# Computed binding of an 88-residue minibinder to an HK97 gp10 family phage protein

## The starting design and how it sat

The target was an HK97 gp10 family phage protein from *Methanobrevibacter* sp., possibly a single domain of it. Nothing here was tested at the bench: the structures, and every judgement about binding, came from a computer model.

Target sequence: MPVEITRNDTFTKKTDSSAYIKAMEDTVSEVSQKTMSECQSECPVRTGNLRDSHSVESDGMEATIRNSAEYWMYVVYGTSRMSANNYPQRAWNTIISQDMIGEIFKNKLKENGIDTE

Starting binder sequence: MEPKLKIKMEQITFKFVDEDGNEKEVEALEISAKDSDGNELGFPIIDIDDPSTVYLAYKNKDEAKEVIKLLKKKFKGISDKQEVKIIN

Predicted structure:
Amino acid sequence: MPVEITRNDTFTKKTDSSAYIKAMEDTVSEVSQKTMSECQSECPVRTGNLRDSHSVESDGMEATIRNSAEYWMYVVYGTSRMSANNYPQRAWNTIISQDMIGEIFKNKLKENGIDTE
Amino acid sequence: MEPKLKIKMEQITFKFVDEDGNEKEVEALEISAKDSDGNELGFPIIDIDDPSTVYLAYKNKDEAKEVIKLLKKKFKGISDKQEVKIIN
């Protein structure tokens, strides 16, 4: 069956309300925090430095998960002697595969006075 | 270079044909992620009017196959309602 996505460059009048905007921003924040926690759970651990070097910042509709350990890239992408271990991708796939992201958004709507049932 | 995973939410119009052959158009929220190489990862699409309905979309067919396999095995309920699309 054909599927089509059209990207909107403006919000509809429904999603222009401060309650919807807040719910969307809070959803990004919670999703990104859960994804960072999953990264910590899935990363390799020897001393704990890689796990403890993760951080997350969210700003509006965007968030960034970082790791300050310089060897992070060798762990994720591998070397000639070490196989790649793309645990950040696995963490993201785990979070999006759980039946929680829609529920997170629904709960944020309720917190802002919008009932979707 | 600082390692990162960037997550972004955008509003989209999502058009599809349901199982009964009816054309549907929904306003939805897309939550996407990019790794430090700029590779787009799979992303959920949440129906704004019915957040219990979530679609998954993937740019890469090989990634989509692997995630669909995992979802069918692990999260039966979600997998039964989710549609996988390859974008670009």
């Amino acid at each position: 069956m054909p599927v089509e996505i059209t990207r909107n460059d403006t919000f509809t009048k429904k999603t222009d309300s401060s309650a919807y905007i807040k719910a969307m921003e809070d959803t990004v924040s919670e999703v990104s925090q859960k994804t960072m926690s999953e990264c910590q759970s899935e990363c390799p651990v020897r001393t704990g430095n890689l796990r403890d070097s993760h951080s997350v910042e969210s700003d509006g509709m965007e968030a960034t998960i970082r790791n300050s350990a310089e060897y992070w890239m060798y762990v994720v992408y591998g070397t000639s002697r070490m196989s790649a271990n793309n645990y950040p991708q696995r963490a993201w796939n785990t979070i999006i595969s759980q039946d929680m992201i829609g529920e997170i958004f629904k709960n944020k709507l309720k917190e802002n006075g919008i009932d979707t049932e | 270079m600082e390692p990162k995973l960037k997550i972004k939410m955008e509003q989209i119009t999502f058009k599809f044909v349901d199982e009964d052959g009816n054309e549907k158009e929904v306003e939805a929220l897309e939550i996407s992620a990019k790794d430090s190489d700029g590779n787009e990862l799979g992303f959920p699409i949440i129906d704004i009017d019915d957040p219990s309905t979530v679609y998954l979309a993937y740019k890469n067919k090989d990634e989509a196959k692997e995630v669909i396999k995992l979802l069918k095995k692990k999260f039966k309920g979600i997998s039964d309602k989710q549609e996988v699309k390859i974008i670009n």

The binder laid its first strand along the target. Backbone hydrogen bonds joined the binder's Pro3, Leu5, Ile7, Met9, Gln11, Thr13 and Lys15 to the target's Asn67, Ile65, Ala63, Met61, Asn8, Thr6 and Glu4 respectively. Greasy side chains filled in around this seam. The binder's Met9 met the target's Met24, Thr27 and Val28, its Phe14 met Val3 and Ile5, and its Leu29 and Ile46 reached Phe105. Several binder residues gathered around the target's Trp92. Charged pairs sat towards the edges: the binder's Glu2 with the target's Arg66, and its Asp49 with Lys14.

Each variant below was built on the template, meaning the best design so far, and was compared with it.

## The late loop and the first strand

The first variant carried phenylalanine 75 to tyrosine. Phe75 sat in a loop after the binder's helix and rested against the target's Gln98. Introduced into this binder, the mutation was predicted to be a neutral change for binding, and the template stayed as it was. Tyr75 kept the contact with Gln98. The aromatic ring was preserved, and the added hydroxyl found no hydrogen-bonding partner on the target, which probably explains the small effect.

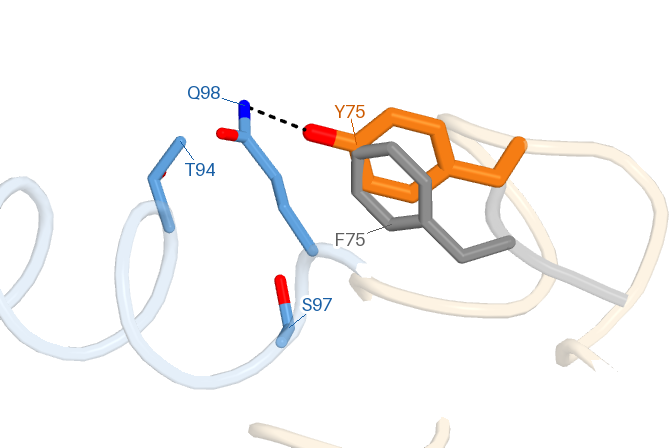
Phenylalanine 75 to tyrosine, with the old binder laid onto the new pose: old side chain gray, new one orange, and target residues Thr94, Ser97 and Gln98 blue. Each close-up shows one of several predicted models, with close polar atoms joined by dashes; the description keeps to bonds found in a majority of the models.

The next mutation was leucine 5 to isoleucine, in strand 1. Leu5 shared a backbone hydrogen bond with the target's Ile65 and laid its side chain on the same residue. The predicted effect on affinity was none, so Leu5 was retained. Ile5 held the backbone bond while its side chain shifted to the target's Pro88. Elsewhere, the binder's Leu41 gained a backbone hydrogen bond to Gln89, and its Lys8 lost contact with Glu62. The two side chains are similar in size and greasiness, so a similar result is unsurprising.

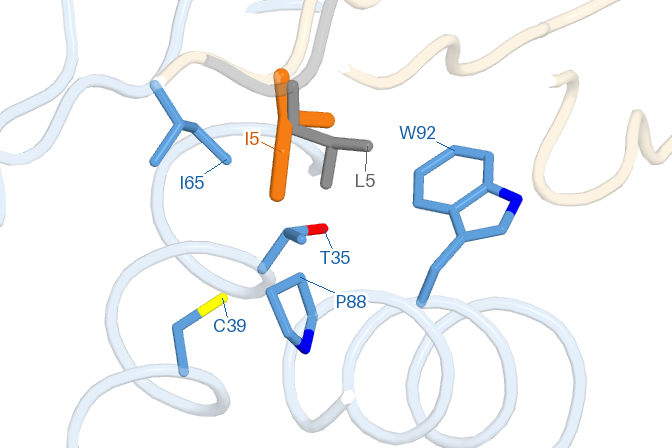
Leucine 5 to isoleucine, with target residues Thr35, Cys39, Ile65, Pro88 and Trp92.

One position earlier in the strand, lysine 4 was changed to glutamate. Lys4 had done little more than lie against the target's Thr64. Under this mutation, binding to the target was predicted to be better, and Glu4 entered the template. The new side chain hydrogen-bonded to the target's His54, Asn67 and Tyr87 and lay close to Trp72 and Pro88, while the backbone paired with Ile65. There were losses nearby: the binder's Glu2 gave up its salt bridge with Arg66, and Pro3 its backbone bond with Asn67. The likely reason for the gain is that an acidic side chain found several polar partners where lysine had found none.

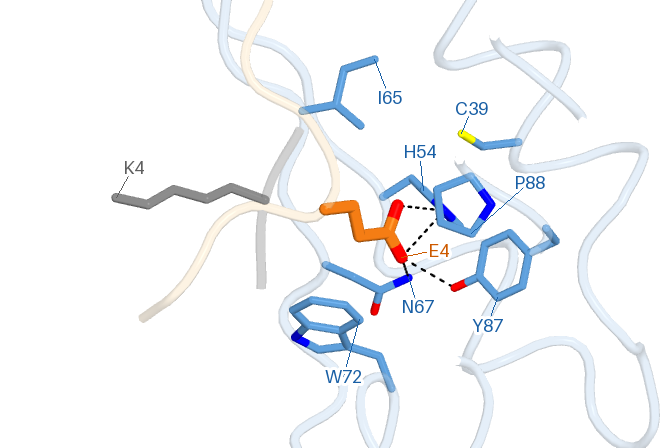
Lysine 4 to glutamate, with target residues Cys39, His54, Ile65, Asn67, Trp72, Tyr87 and Pro88.

## The last strand and the loop near Lys106

Lysine 85 to phenylalanine came next, in strand 5. In the template Lys85 made no lasting contact with the target, although it had lain against the target's Val3 in the starting design. Upon mutation, the complex was predicted to form more readily, and Phe85 joined Glu4 in the template. The new ring settled against Val3. The binder's Val17 moved from Met1 to Pro2 of the target, and its Tyr58 gained a hydrogen bond to Asn93. A greasy ring probably suits a valine neighbor better than a charged amine does.

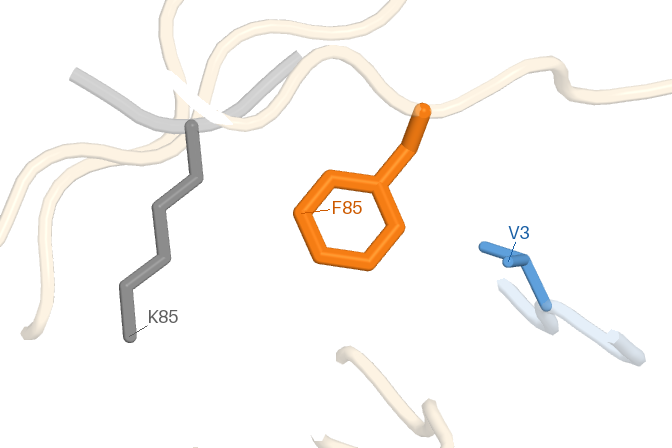
Lysine 85 to phenylalanine, with the old binder laid onto the new pose and target residue Val3.

A double variant combined glutamate 23 to isoleucine with serine 52 to aspartate. Glu23, in strand 2, had no steady partner on the target, and Ser52, in a loop, only grazed the target's Lys106. The short version for the pair: likely no change in binding, and neither mutation was kept. Ile23 still found no partner. Asp52 formed a salt bridge with Lys106, as its opposite charge would allow, but the binder's Pro51 lost Thr116 and its Phe75 lost Gln98. These losses may have offset the new bridge.

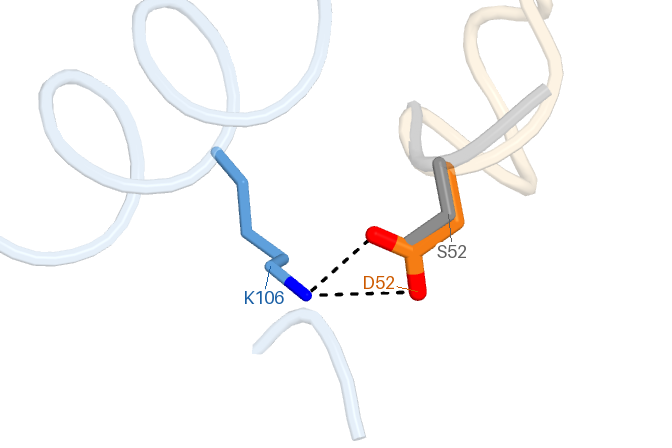
Serine 52 to aspartate, from the double variant, with target residue Lys106.

Serine 52 to aspartate was then made alone, again replacing a residue that merely brushed Lys106. The model's verdict was neutral for binding, and Ser52 remained. The salt bridge with Lys106 formed once more, but the new acid also sat close to the target's Glu103. Repulsion between these like charges could have cancelled some of the attraction.

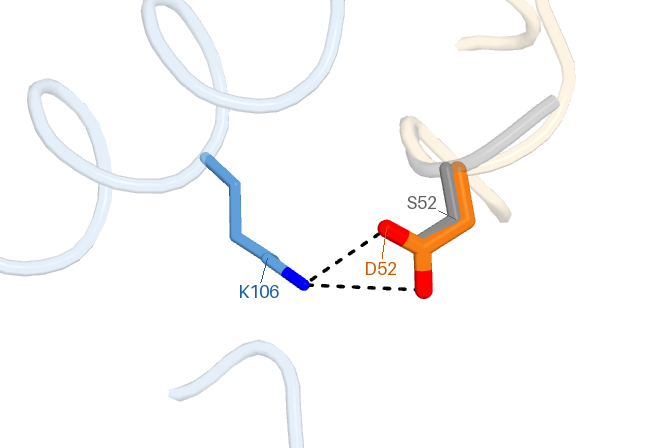
Serine 52 to aspartate alone, with target residue Lys106.

## Around Trp92 and the amino-terminal end

Two mutations were combined here: lysine 6 to leucine in strand 1 and glycine 42 to alanine in a loop. Lys6 skimmed the target's Ala63 and Thr64, while Gly42 gave a backbone hydrogen bond to Trp92. Introduced into this binder together, they were predicted to be a neutral change, and the template was unchanged. Leu6 still made only glancing contact, now including Glu62, and Ala42 kept the backbone bond, which does not depend on a side chain. The binder's Ile31 lost Trp92, and its Tyr58 and Glu63 lost hydrogen bonds to Asn93 and Gln89. The test cannot say what either mutation would do alone.

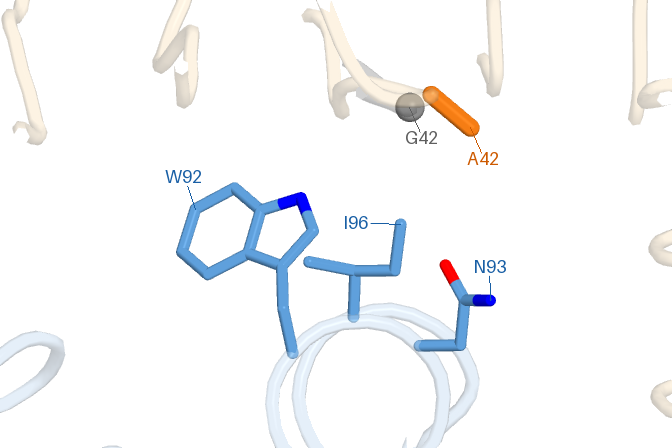
Glycine 42 to alanine, with target residues Trp92, Asn93 and Ile96.

Another pair joined glutamate 2 to arginine and phenylalanine 75 to methionine. Glu2 now only skimmed the target's Arg66, Trp72 and Met73, and Phe75 rested on Gln98. No effect on affinity was predicted, and both original residues stayed. Arg2 lay against Met73, whereas Met75 lost its hold on the target. One contact gained and one lost may have balanced, but the pair does not separate the two effects.

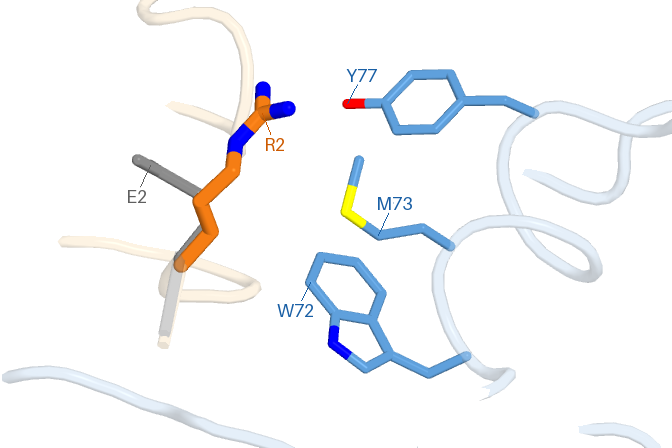
Glutamate 2 to arginine, with target residues Trp72, Met73 and Tyr77.

## Strand 4 and a return to position 4

Tyrosine 58 to phenylalanine removed a hydroxyl from strand 4, where Tyr58 hydrogen-bonded to the target's Asn93. Under this mutation, binding was predicted to be unaffected, and Tyr58 was kept. Phe58 turned to the target's Ile96 instead, and the binder's Leu70 picked up contacts with Asn93 and Ser97. A polar contact was apparently exchanged for nonpolar ones of similar worth.

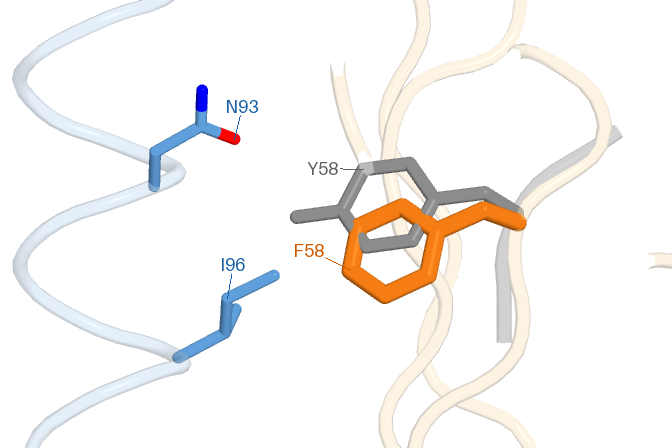
Tyrosine 58 to phenylalanine, with target residues Asn93 and Ile96.

Position 4 was revisited with glutamate 4 to phenylalanine. Glu4 held hydrogen bonds to the target's His54, Asn67 and Tyr87. Upon mutation, the complex was predicted to form as readily as before, so the template kept Glu4. Phe4 lost those hydrogen bonds but lay against Cys39, His54, Arg66, Trp72, Tyr87 and Pro88, and its backbone pairing with Ile65 survived. Broad contact by an aromatic ring may have made up for the missing polar bonds.

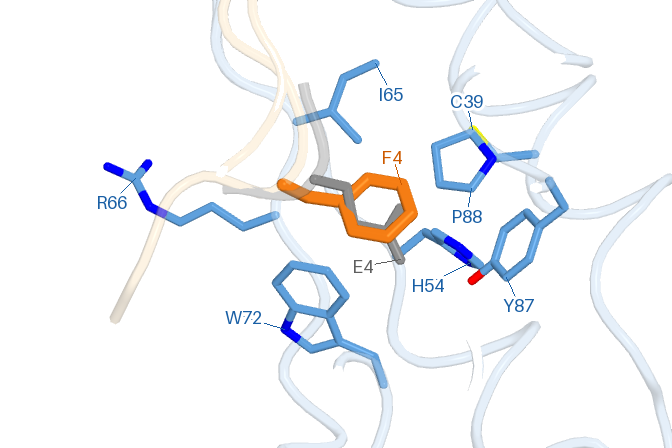
Glutamate 4 to phenylalanine, with target residues Cys39, His54, Ile65, Arg66, Trp72, Tyr87 and Pro88.

## Strand 2 and the loop near Lys106

In strand 2, isoleucine 31 was changed to leucine. Ile31 leaned on the target's Trp92. The short version: likely no change in binding, and Ile31 was retained. Leu31 kept Trp92 and added Val31 of the target, while the binder's Phe75 lost Gln98. With both side chains nonpolar and equal in size, little difference would be expected.

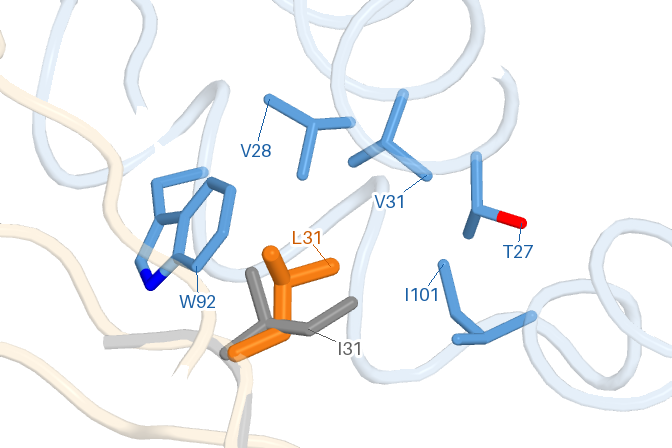
Isoleucine 31 to leucine, with target residues Thr27, Val28, Val31, Trp92 and Ile101.

Serine 52 to glycine took away the side chain that touched Lys106 so lightly. The modelled verdict was neutral for binding, and Ser52 stayed. Gly52 brushed Lys106 much as serine had. The serine side chain had probably contributed little that could be lost.

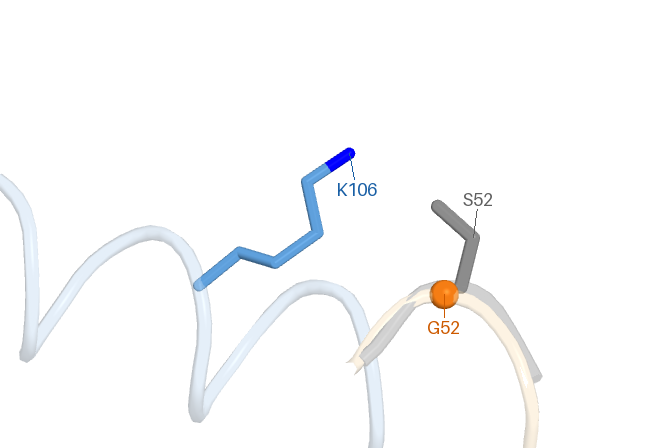
Serine 52 to glycine, with target residue Lys106.

Leucine 29 to isoleucine altered a strand 2 residue that touched the target's Met24 and Phe105. Introduced into this binder, it was predicted to be a neutral change, and Leu29 remained. Ile29 met the same two residues. Around it, the binder's Ile46 gained Gly102 while its Ile48 lost Thr15. The swap preserved size and greasiness, in keeping with the flat result.

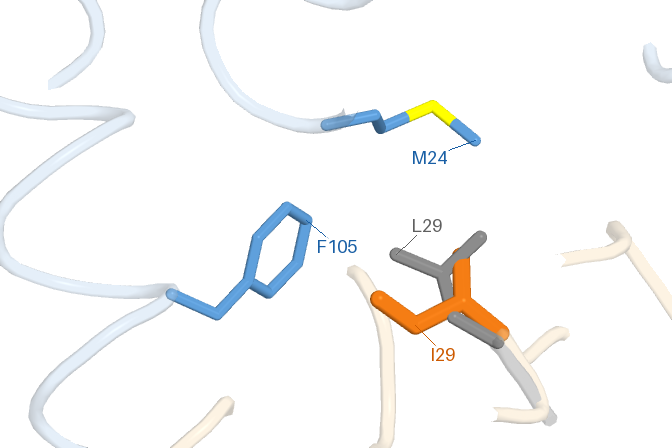
Leucine 29 to isoleucine, with target residues Met24 and Phe105.

## Strand 4 with a neighboring loop, and two exposed positions

Tyrosine 58 to phenylalanine returned, this time with glutamine 82 to proline. Tyr58 again supplied the hydrogen bond to the target's Asn93, while Gln82, in a loop, had no steady target contact. The predicted effect on affinity was beneficial, and both mutations were carried forward. Phe58 lay on Ile96, and the binder's Glu63 and Leu70 moved against Asn93, with Leu70 also reaching Ser97. Pro82 itself touched nothing on the target. The phenylalanine alone had been neutral, so the gain appeared only with the proline present. Proline was never tried by itself, and the contacts do not show how it might have helped.

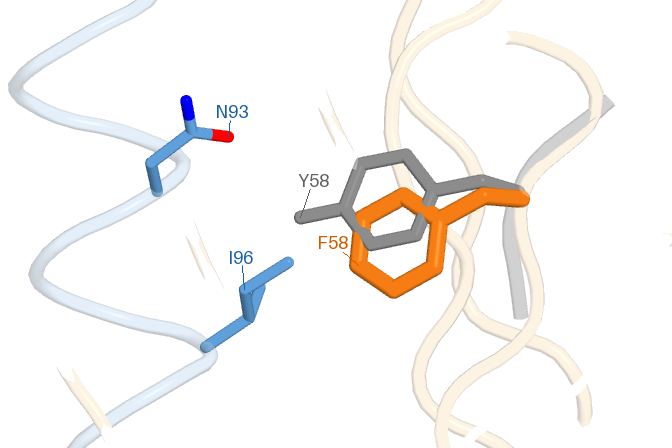
Tyrosine 58 to phenylalanine, from the double variant, with target residues Asn93 and Ile96.

Glutamate 23 to lysine reversed a charge at a strand 2 position without a steady target partner. Under this mutation, binding was predicted to be unaffected, and Glu23 stayed. Lys23 found no lasting contact either, which probably explains why the change of charge mattered so little.

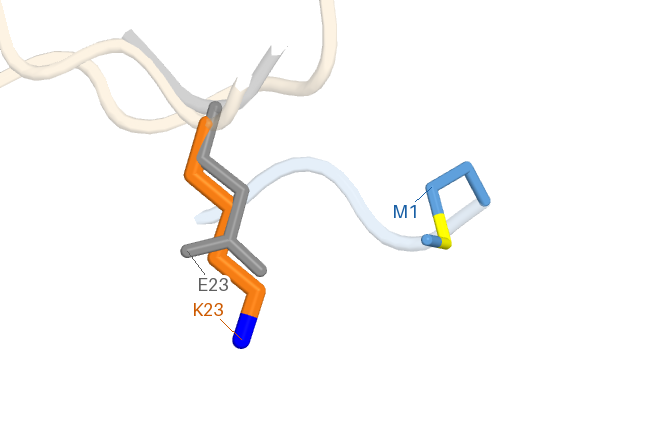
Glutamate 23 to lysine, with target residue Met1.

Serine 52 to glutamine put a longer polar side chain near Lys106, which Ser52 barely reached. Upon mutation, the complex was predicted to form as readily as before, and the template was unchanged. Gln52 also made only slight contact with Lys106, so its extra length seems to have found no useful partner.

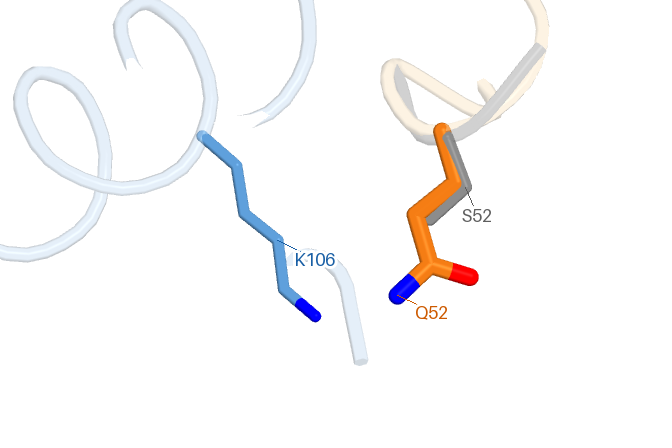
Serine 52 to glutamine, with target residue Lys106.

## The Lys14 contact and the ends of the first and last strands

Aspartate 49 to leucine removed the acid that formed a salt bridge with the target's Lys14. The short version: likely no change in binding, and Asp49 was retained. Leu49 only skimmed Lys14, though the neighboring Ile48 of the binder gained Tyr20. The salt bridge may have been worth little here, or the new nonpolar contact may have covered its loss.

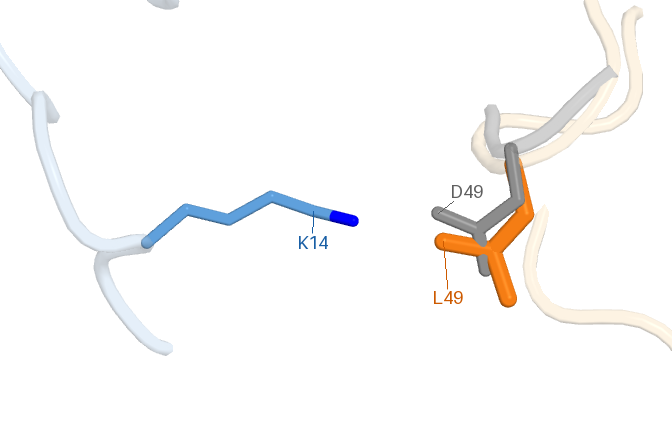
Aspartate 49 to leucine, with target residue Lys14.

A double variant put lysine back at two positions: glutamate 4 to lysine and phenylalanine 85 to lysine. Glu4 bonded to the target's His54, Asn67 and Tyr87, and Phe85 rested on Val3. The model's verdict was destabilizing for binding, and the template kept both residues. Lys4 lost the side-chain hydrogen bonds and the backbone pairing with Ile65, lying instead against Arg66, a residue of like charge. Lys85 only grazed Val3. Both losses plausibly contributed, but the pair does not show how much each one cost.

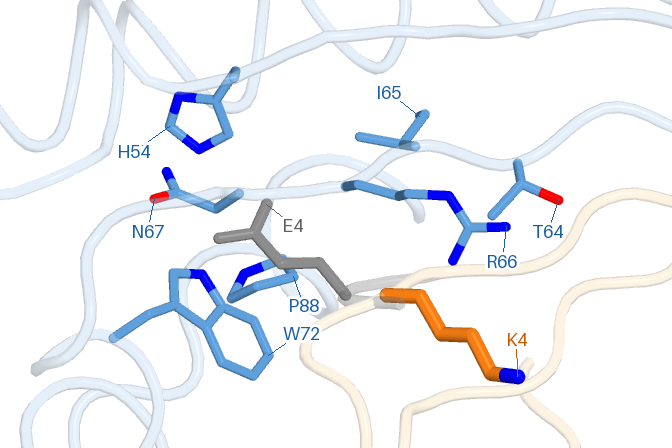
Glutamate 4 to lysine, from the double variant, with target residues His54, Thr64, Ile65, Arg66, Asn67, Trp72 and Pro88.

Valine 17 to isoleucine enlarged a side chain at the end of strand 1 that lightly touched the target's Met1. Introduced into this binder, it was predicted to be a neutral change, and Val17 stayed. Ile17 reached Pro2 instead. One more small nonpolar contact at this edge apparently added little.

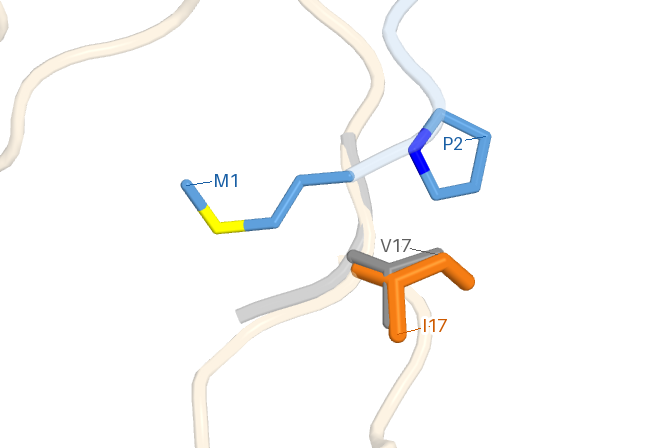
Valine 17 to isoleucine, with target residues Met1 and Pro2.

## The best design as a whole

The best design was therefore the template carrying Glu4, Phe85, Phe58 and Pro82. Its predicted binding was far better than that of the starting design, and the model was confident of the interface.

Best binder sequence: MEPELKIKMEQITFKFVDEDGNEKEVEALEISAKDSDGNELGFPIIDIDDPSTVYLAFKNKDEAKEVIKLLKKKFKGISDKPEVFIIN

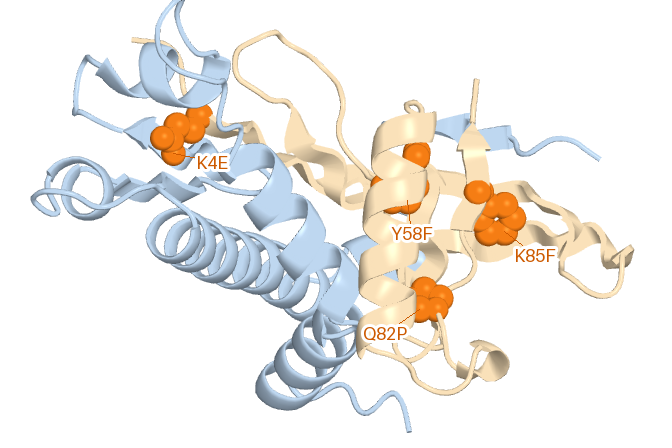
The whole final complex, with the target pale blue, the binder pale orange, and the side chains that differ from the start shown as orange spheres.

## What this target wants from a binder

The predictions favor a first strand that pairs along the target's edge, with backbone hydrogen bonds from the binder's Leu5, Ile7, Met9, Gln11, Thr13 and Lys15. Nonpolar side chains should fill the spaces beside it. At positions 5, 29 and 31, leucine and isoleucine were interchangeable, so greasiness appeared to matter more than exact shape.

Position 4 was the most telling. It faces the target's His54, Asn67, Trp72, Tyr87 and Pro88, and it favored a side chain that engages this group, either glutamate through hydrogen bonds or phenylalanine through broad contact. Lysine is best avoided there: replacing it helped, and its return, alongside a second change, was predicted to hurt.

Position 85 favored an aromatic, nonpolar side chain against the target's Val3. Lysine was the poorer choice, although its return was tested only together with lysine at position 4. At position 58, tyrosine and phenylalanine were equivalent on their own. Phenylalanine with proline 82 was better, and proline's separate share remains unknown.

Charge at the margins earned little. At position 52, aspartate made a salt bridge with the target's Lys106, yet it ranked level with serine, glycine and glutamine. Losing the Asp49 bridge to Lys14 was also neutral, as were both changes at position 23, one of them tested only in a pair. The predictions therefore favor spending mutations where a side chain can meet several target residues at once, and avoiding lysine where the target offers a nonpolar surface or a positive charge.